# Side-chain changes in a nanobody against a DNA specificity domain

This site asks a binder to recognize a surface made largely of loops, where exposed backbone and small polar groups lie among aromatic, aliphatic and charged side chains. Any polar group buried there needs a partner to replace its water. The target is a type I restriction modification DNA specificity domain-containing protein from the Bacteroidota/Chlorobiota group. All structures and binding outcomes here are computed predictions, not measurements.

Target: MKYLLKDIATIQTGLYPSPNWLGNDVAFLQARHFDENGVLTAALLPELPLNDQTEKHLLQEGDLLFAAKGSKNFVALYRKEFGPCVASSTFLVIKLANKEVEPAYLAWFMNFPTTQKLLKGNAIGTSLPSIPKNVLQELEIDVPTPSTQHTIVKIHTLQQKATAIQMQIIELRATQIHHLLLKASQK

Starting nanobody: QVQLQESGGGLVQAGGSLRLSCAASGSISSLDPMGWYRQAPGKEREFVATIGDEDQTNYADSVKGRFTISRDNAKNTVYLQMNSLKPEDTAVYYCAVLDDDYGGRLGQAPYWGQGTQVTVSS

The predicted pose of the binder on its target:
Amino acid sequence: MKYLLKDIATIQTGLYPSPNWLGNDVAFLQARHFDENGVLTAALLPELPLNDQTEKHLLQEGDLLFAAKGSKNFVALYRKEFGPCVASSTFLVIKLANKEVEPAYLAWFMNFPTTQKLLKGNAIGTSLPSIPKNVLQELEIDVPTPSTQHTIVKIHTLQQKATAIQMQIIELRATQIHHLLLKASQK
Amino acid sequence: QVQLQESGGGLVQAGGSLRLSCAASGSISSLDPMGWYRQAPGKEREFVATIGDEDQTNYADSVKGRFTISRDNAKNTVYLQMNSLKPEDTAVYYCAVLDDDYGGRLGQAPYWGQGTQVTVSS
Repeated sequence: MKYLLKDIATIQTGLYPSPNWLGNDVAFLQARHFDENGVLTAALLPELPLNDQTEKHLLQEGDLLFAAKGSKNFVALYRKEFGPCVASSTFLVIKLANKEVEPAYLAWFMNFPTTQKLLKGNAIGTSLPSIPKNVLQELEIDVPTPSTQHTIVKIHTLQQKATAIQMQIIELRATQIHHLLLKASQK
Repeated sequence: QVQLQESGGGLVQAGGSLRLSCAASGSISSLDPMGWYRQAPGKEREFVATIGDEDQTNYADSVKGRFTISRDNAKNTVYLQMNSLKPEDTAVYYCAVLDDDYGGRLGQAPYWGQGTQVTVSS
């Protein structure tokens, strides 16, 4: 079944905090905290106060962060273990309202290369290109059965884990060979 | 490339009003935060007001309730309505395009205007 994203989610702009805000209550998620696949790679330290504006922008389990600015338009999935967070204005925050769509499935779908190509084809620019909110709202989402969504997410997750392990083996073997060659060069 | 041109500055008596405008040439996304900063002689540039998408506004404490920032995306223009002006508001006012990923919170903006002088006499 196909839906427009605007029919299954609300889309909100992230927060641009006041320059004079100081606090240790809420972490401020920026694009630099994620790799190009939307995986959190940096430690998060709370740096914003809890106030009326940060409270209204607090992320909830299952919210998705779409990086609307720049050349990398990844989708990240917010998880409760990140702690209290708000997203920077670099992001459009996607809040699912339809229970037939799993957040992890939507993240996979939007990160998929064909979807990414379609989104990038609609970027408009200032100093950095950006994807307008209405382009995201009109995105068609293929929504299979919940069972198929679960299977896709599980296969994708296992493939990512397998790739990470394979890369670790490659790195460790290269280190081992480097060490052996260095020892050989010394005698 | 973006160029910013401020206008609307001038001399005004205390208690008076001025409206600053900042016209941007080039493409501007509604996701780009914009703002006003000011610098008095011999002082550091200080934050006055910012506006983001969906009219997210922030103000320095010294101007809250007196200044209002607004934006017309169709004209690529940001406004600063300054009411109940005080002599301490005297400064060069700068318009900026800001980005939180490029240090906009730390005063590192990709684009700054040339500034417009505001002088408030007693």

Numbering is sequential along each chain. Changes are always in the binder, and each variant is compared with the parent sequence, the best design so far.

## L31->M, G103->P, L106->F

Predicted binding is improved. In CDR1, M31 keeps leucine's packing and backbone hydrogen bond with target K69. In CDR3, P103 grazes target Y16, P17 and P19, while F106 finds no lasting contact. Proline may stiffen the loop, though no change is isolated. All three enter the parent sequence.

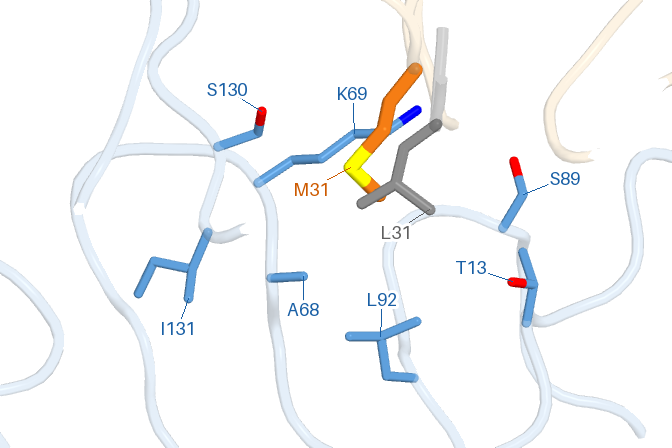
L31->M near target K69 and L92, with the old side chain gray, the new one orange and target residues blue. Here and below, any dashes link polar atoms that lie close in one sampled model; the text counts only contacts that most of the models share.

## S27->L, D53->R, Q56->K

This variant comes out behind in the prediction. L27 gains packing on target T126 and S127, but in CDR2, R53 replaces a salt bridge to target K69 with a nearby like charge. K56 loses glutamine's hydrogen bonds to the backbone of target G14 and Y16. Either loss could outweigh the gain.

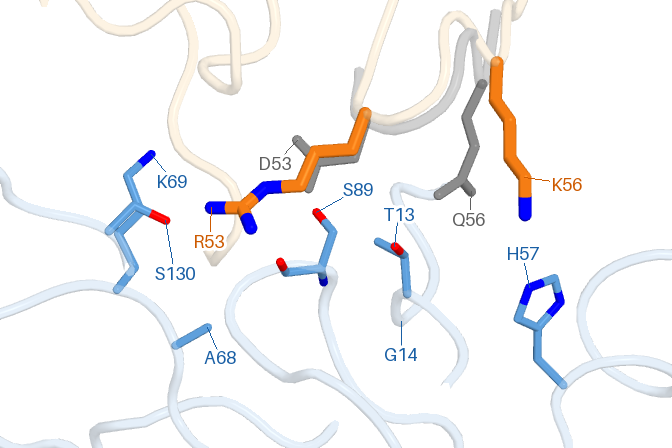
D53->R and Q56->K with target T13, G14 and K69.

## M31->Y, Q56->Y, D100->V

Predicted binding is greatly reduced, and no reliable pose emerges. The parent's M31 and D100 both engage target K69, while Q56 bonds to target backbone. Two bulky rings and a lost charge may disturb these contacts, but the cause is unresolved.

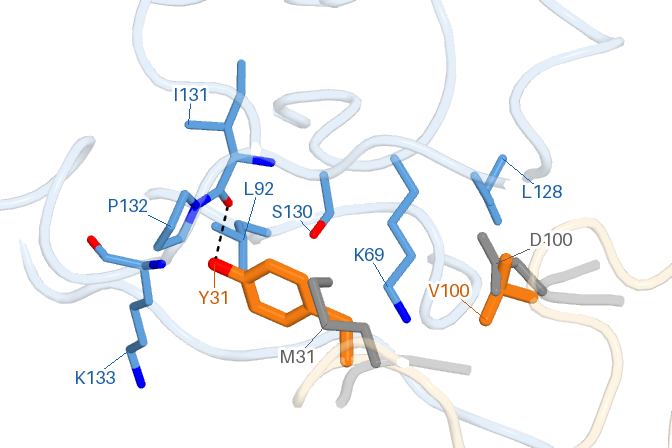
M31->Y and D100->V with target K69 and L128.

## D32->E, P33->W, Q56->M

The result is a far poorer predicted binder, with no trustworthy placement. In the parent, D32 only brushes target L128 and P33 rests on target Y16. Tryptophan may not fit there, and methionine cannot reproduce the hydrogen bonds of Q56.

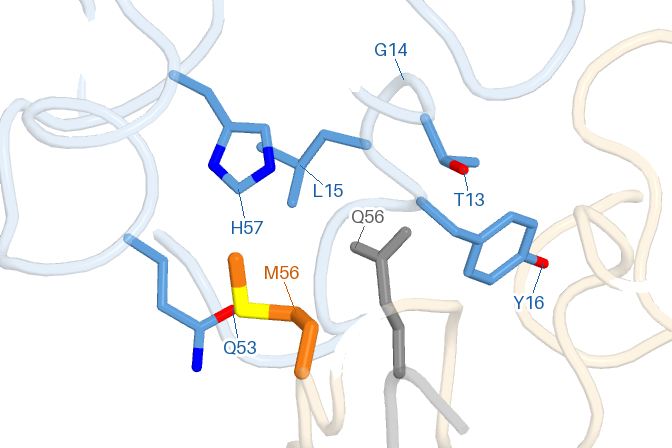
Q56->M with target G14, L15 and Y16.

## E54->D, L98->Y, D101->Y

This combination falls far behind in the prediction, and its pose is uncertain. The changes shorten the acid that pairs with target K133, enlarge the leucine against target Y16, and replace the aspartate bonded to target A31, S88 and T90. Any could be responsible.

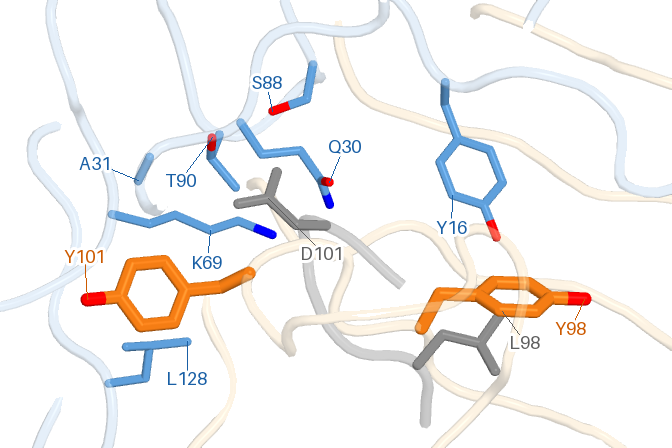
D101->Y and L98->Y with target Y16, S88 and T90.

## L98->H, D101->F, R105->Q

Predicted binding is sharply reduced, and the binder shifts. F101 lies along target Y16 through P19, giving up aspartate's bonds to A31, S88 and T90. H98 leaves target Y16, and Q105 loses arginine's salt bridge to target E47. Added nonpolar contact apparently cannot repay these losses.

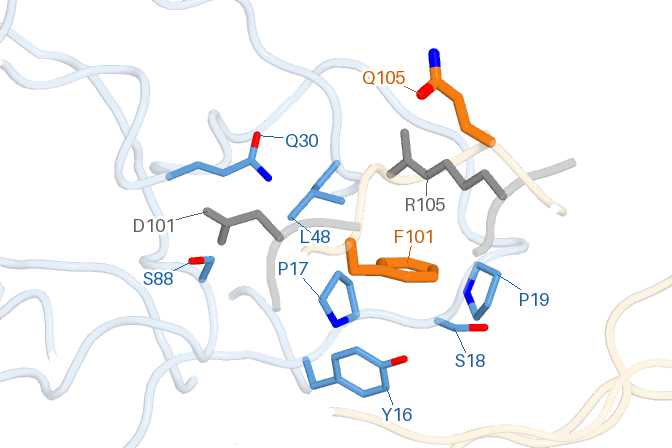
D101->F and R105->Q with target Y16, P19 and Q30.

## P103->G, R105->S

The variant is a poorer predicted binder, in a shifted pose. Neither new residue holds a contact, so arginine's packing on target P19 and salt bridge to E47 disappear. Glycine may also loosen CDR3.

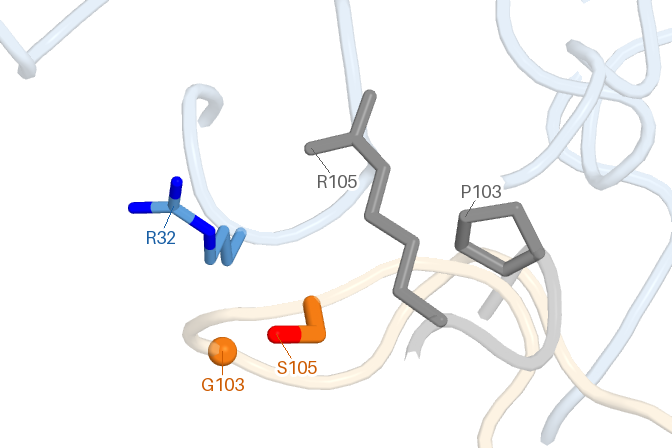
R105->S and P103->G near target R32, with the old binder laid onto the new pose.

## N58->S, D101->S

Predicted binding is much reduced. S58 still packs on target S18 but loses the hydrogen bond to the Y16 backbone. S101 only skims target Q30, leaving aspartate's network unmade. Serine is probably too short to reach these partners.

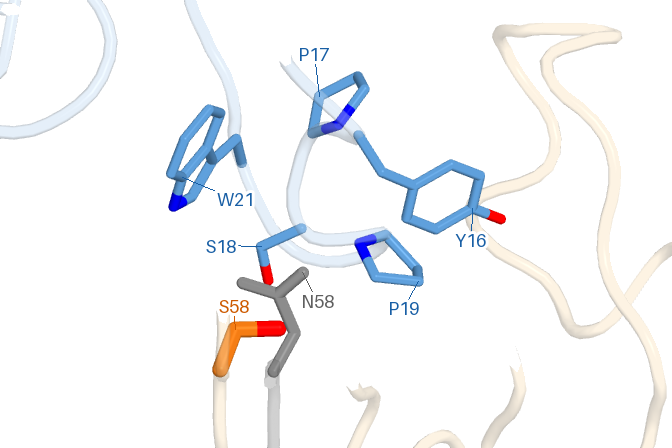
N58->S with target Y16 and S18.

## D100->A

This single change comes out ahead in the prediction. Aspartate forms a salt bridge with target K69, whereas alanine packs on target S89 and T90. A methyl group plausibly fits here without the cost of stripping water from a carboxylate. A100 joins the parent sequence.

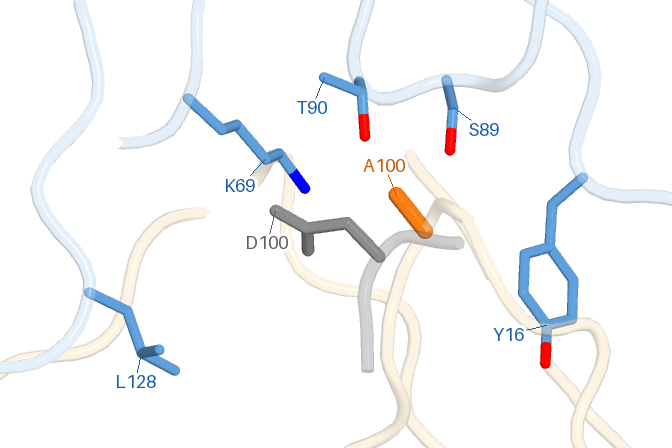
D100->A with target K69, S89 and T90.

## D53->S, L98->F

Predicted binding is greatly reduced. Position 53 touches target T13 only lightly before and after. F98, although larger, loses most of leucine's packing on target Y16, and binder M31 loses its backbone bond to target K69. The flat ring may fit poorly, but its effect is not isolated.

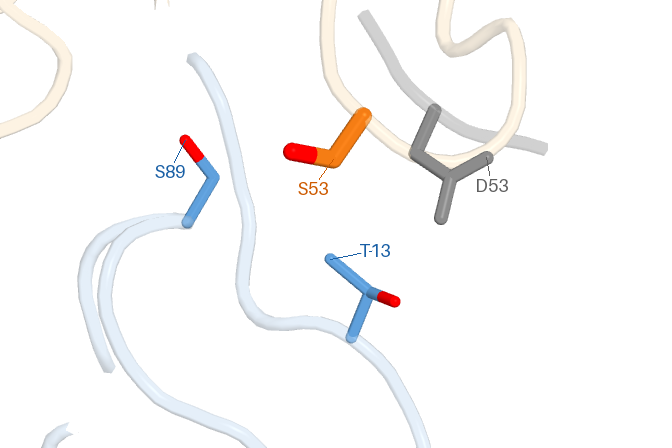
D53->S with target T13 and S89.

## Y59->L, L98->N, D101->E

The prediction puts this variant far behind. L59 loses a marginal contact with target N20, and N98 trades packing on target Y16 for a hydrogen bond. E101 keeps the charge and a backbone bond to target Q30 but loses A31, S88 and T90, suggesting that side-chain length matters.

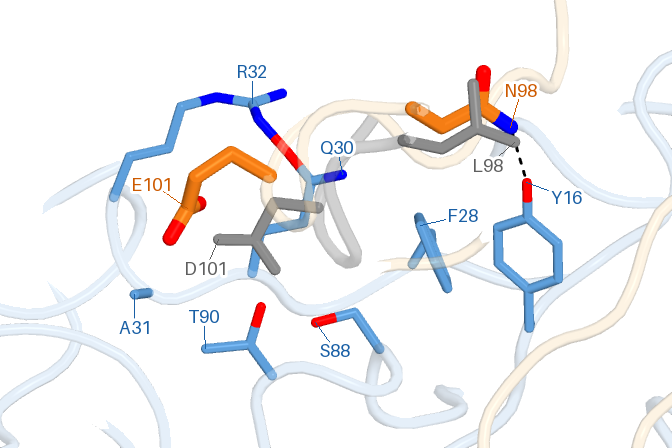
D101->E and L98->N with target Y16, Q30 and T90.

## D53->T, D101->N, P103->D

Predicted binding is reduced. T53 packs more closely on target T13, but N101, despite resembling aspartate in shape, only grazes target Q30 and T90. That network may need a carboxylate. D103 also loses the contacts that the parent's proline now makes with target Y16 and P17.

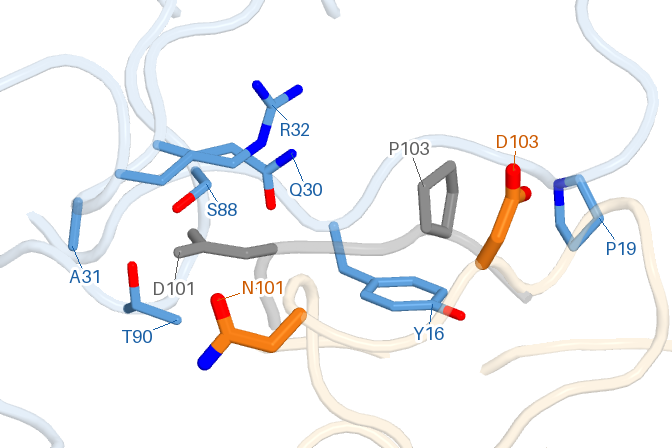
D101->N and P103->D with target Y16, Q30 and T90.

## N58->H, Y102->S

This pair gives a better predicted binder. H58 keeps asparagine's hydrogen bond to the target Y16 backbone, adds one to the S18 backbone, and extends packing to Y16, P17 and W21. Position 102 makes little contact either way. The polar ring is the likelier cause, though it is not tested alone. Both changes pass into the parent sequence.

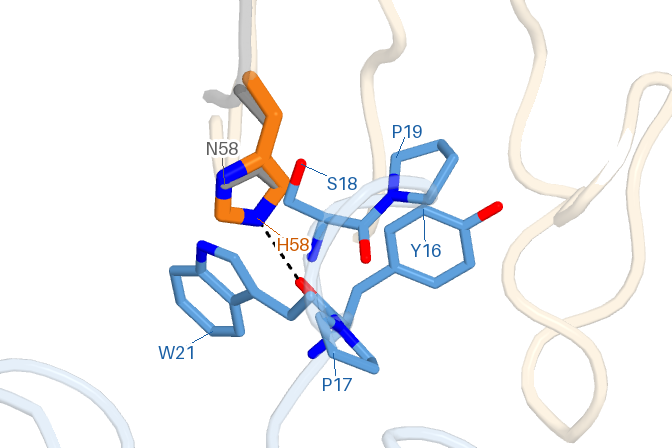
N58->H with target Y16, S18 and W21.

## T50->M

Predicted binding is strongly reduced by this one change. Methionine keeps threonine's packing on target P19 and adds Y16, but binder Q56, D101 and R105 lose contacts with target L15, A31 and L22, respectively. The longer side chain may wedge the surfaces out of alignment.

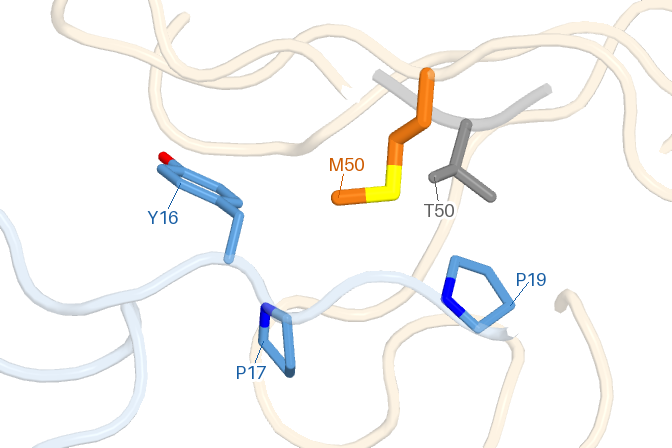
T50->M with target Y16 and P19.

## G52->E, R105->W

The variant comes out behind in the prediction. E52 gains packing and a salt bridge to target K69, while binder E54 loses its bridge to target K133. W105 only brushes target P19, forfeiting arginine's contacts with W21, L22 and E47. A large ring seems no substitute for that long, charged hydrogen-bond donor.

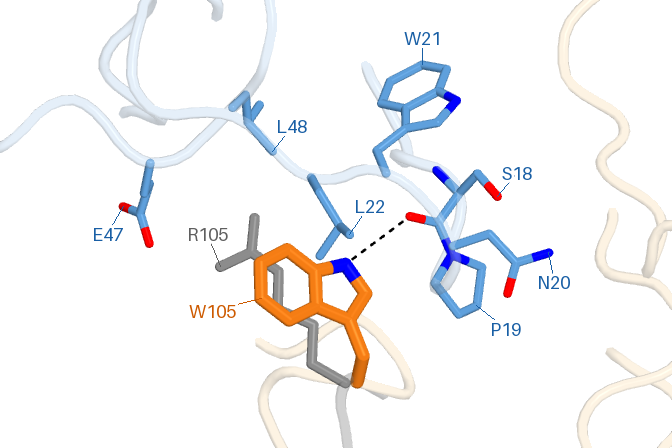
R105->W with target P19, W21 and E47.

## P33->R, D53->H

This is a much poorer predicted binder. R33 retains packing on target Y16 and bonds to the P17 backbone. H53 also meets target Y16, abandoning aspartate's packing on T13 and S89 and its salt bridge to K69, all present in the current parent. Crowding around the tyrosine may explain the decline.

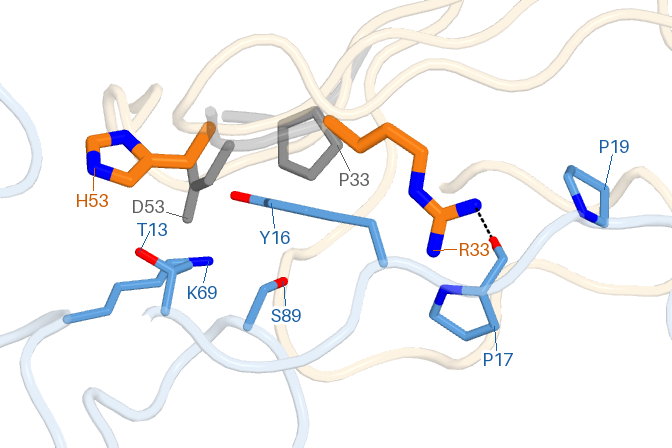
D53->H and P33->R with target Y16, P17 and K69.

## R105->P

Predicted binding is reduced. Proline still packs on target P19 but loses L22, the bonds to the W21 and E47 backbone, and the E47 salt bridge. This lone change supports a role for arginine's reach and charge, although proline may also bend the loop. The parent sequence stands.

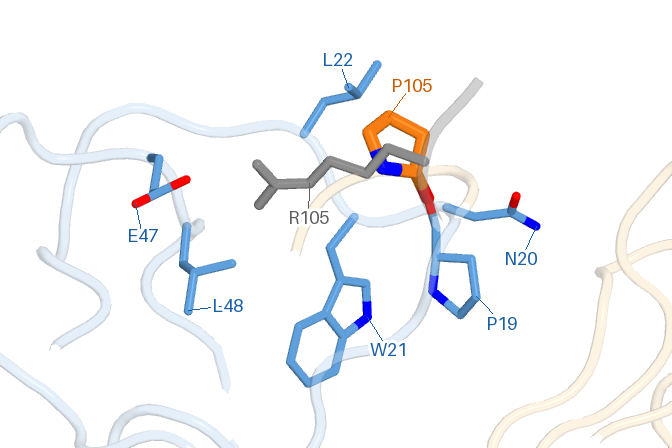
R105->P with target P19, L22 and E47.

## What the predictions favor

The best design carries L31->M, N58->H, D100->A, Y102->S, G103->P and L106->F. It is a far better predicted binder than the start, with a confidently modelled interface.

Final nanobody: QVQLQESGGGLVQAGGSLRLSCAASGSISSMDPMGWYRQAPGKEREFVATIGDEDQTHYADSVKGRFTISRDNAKNTVYLQMNSLKPEDTAVYYCAVLDADSPGRFGQAPYWGQGTQVTVSS

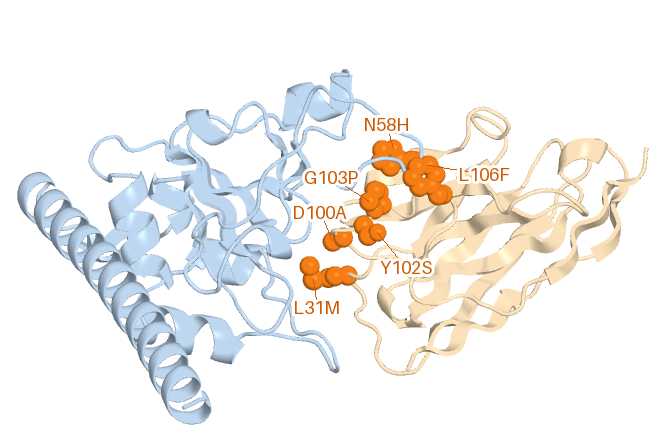
The final complex, with the target pale blue, the binder pale orange and changed side chains as orange spheres.

The predictions favor close coverage of the target loop from G14 to L22. Binder P33, T50, L98 and P103 supply compact packing against Y16, P17 and P19, while Q56 and H58 hydrogen-bond to the loop's backbone.

Around this core, they favor precisely placed charges. Binder D101 offers a short carboxylate to target A31, S88 and T90, and R105 reaches target W21 and E47. Binder D53 and E54 pair with target K69 and K133, and M31 packs on K69. At binder position 100, alanine against target S89 and T90 is preferred even over a salt bridge.

The predictions argue against lengthening T50 to methionine or replacing R105. Every variant that alters P33, D53, Q56, L98 or D101 also falls behind, though always with accompanying changes. Extra bulk around target Y16 appears risky, as does any new contact that displaces an established polar network.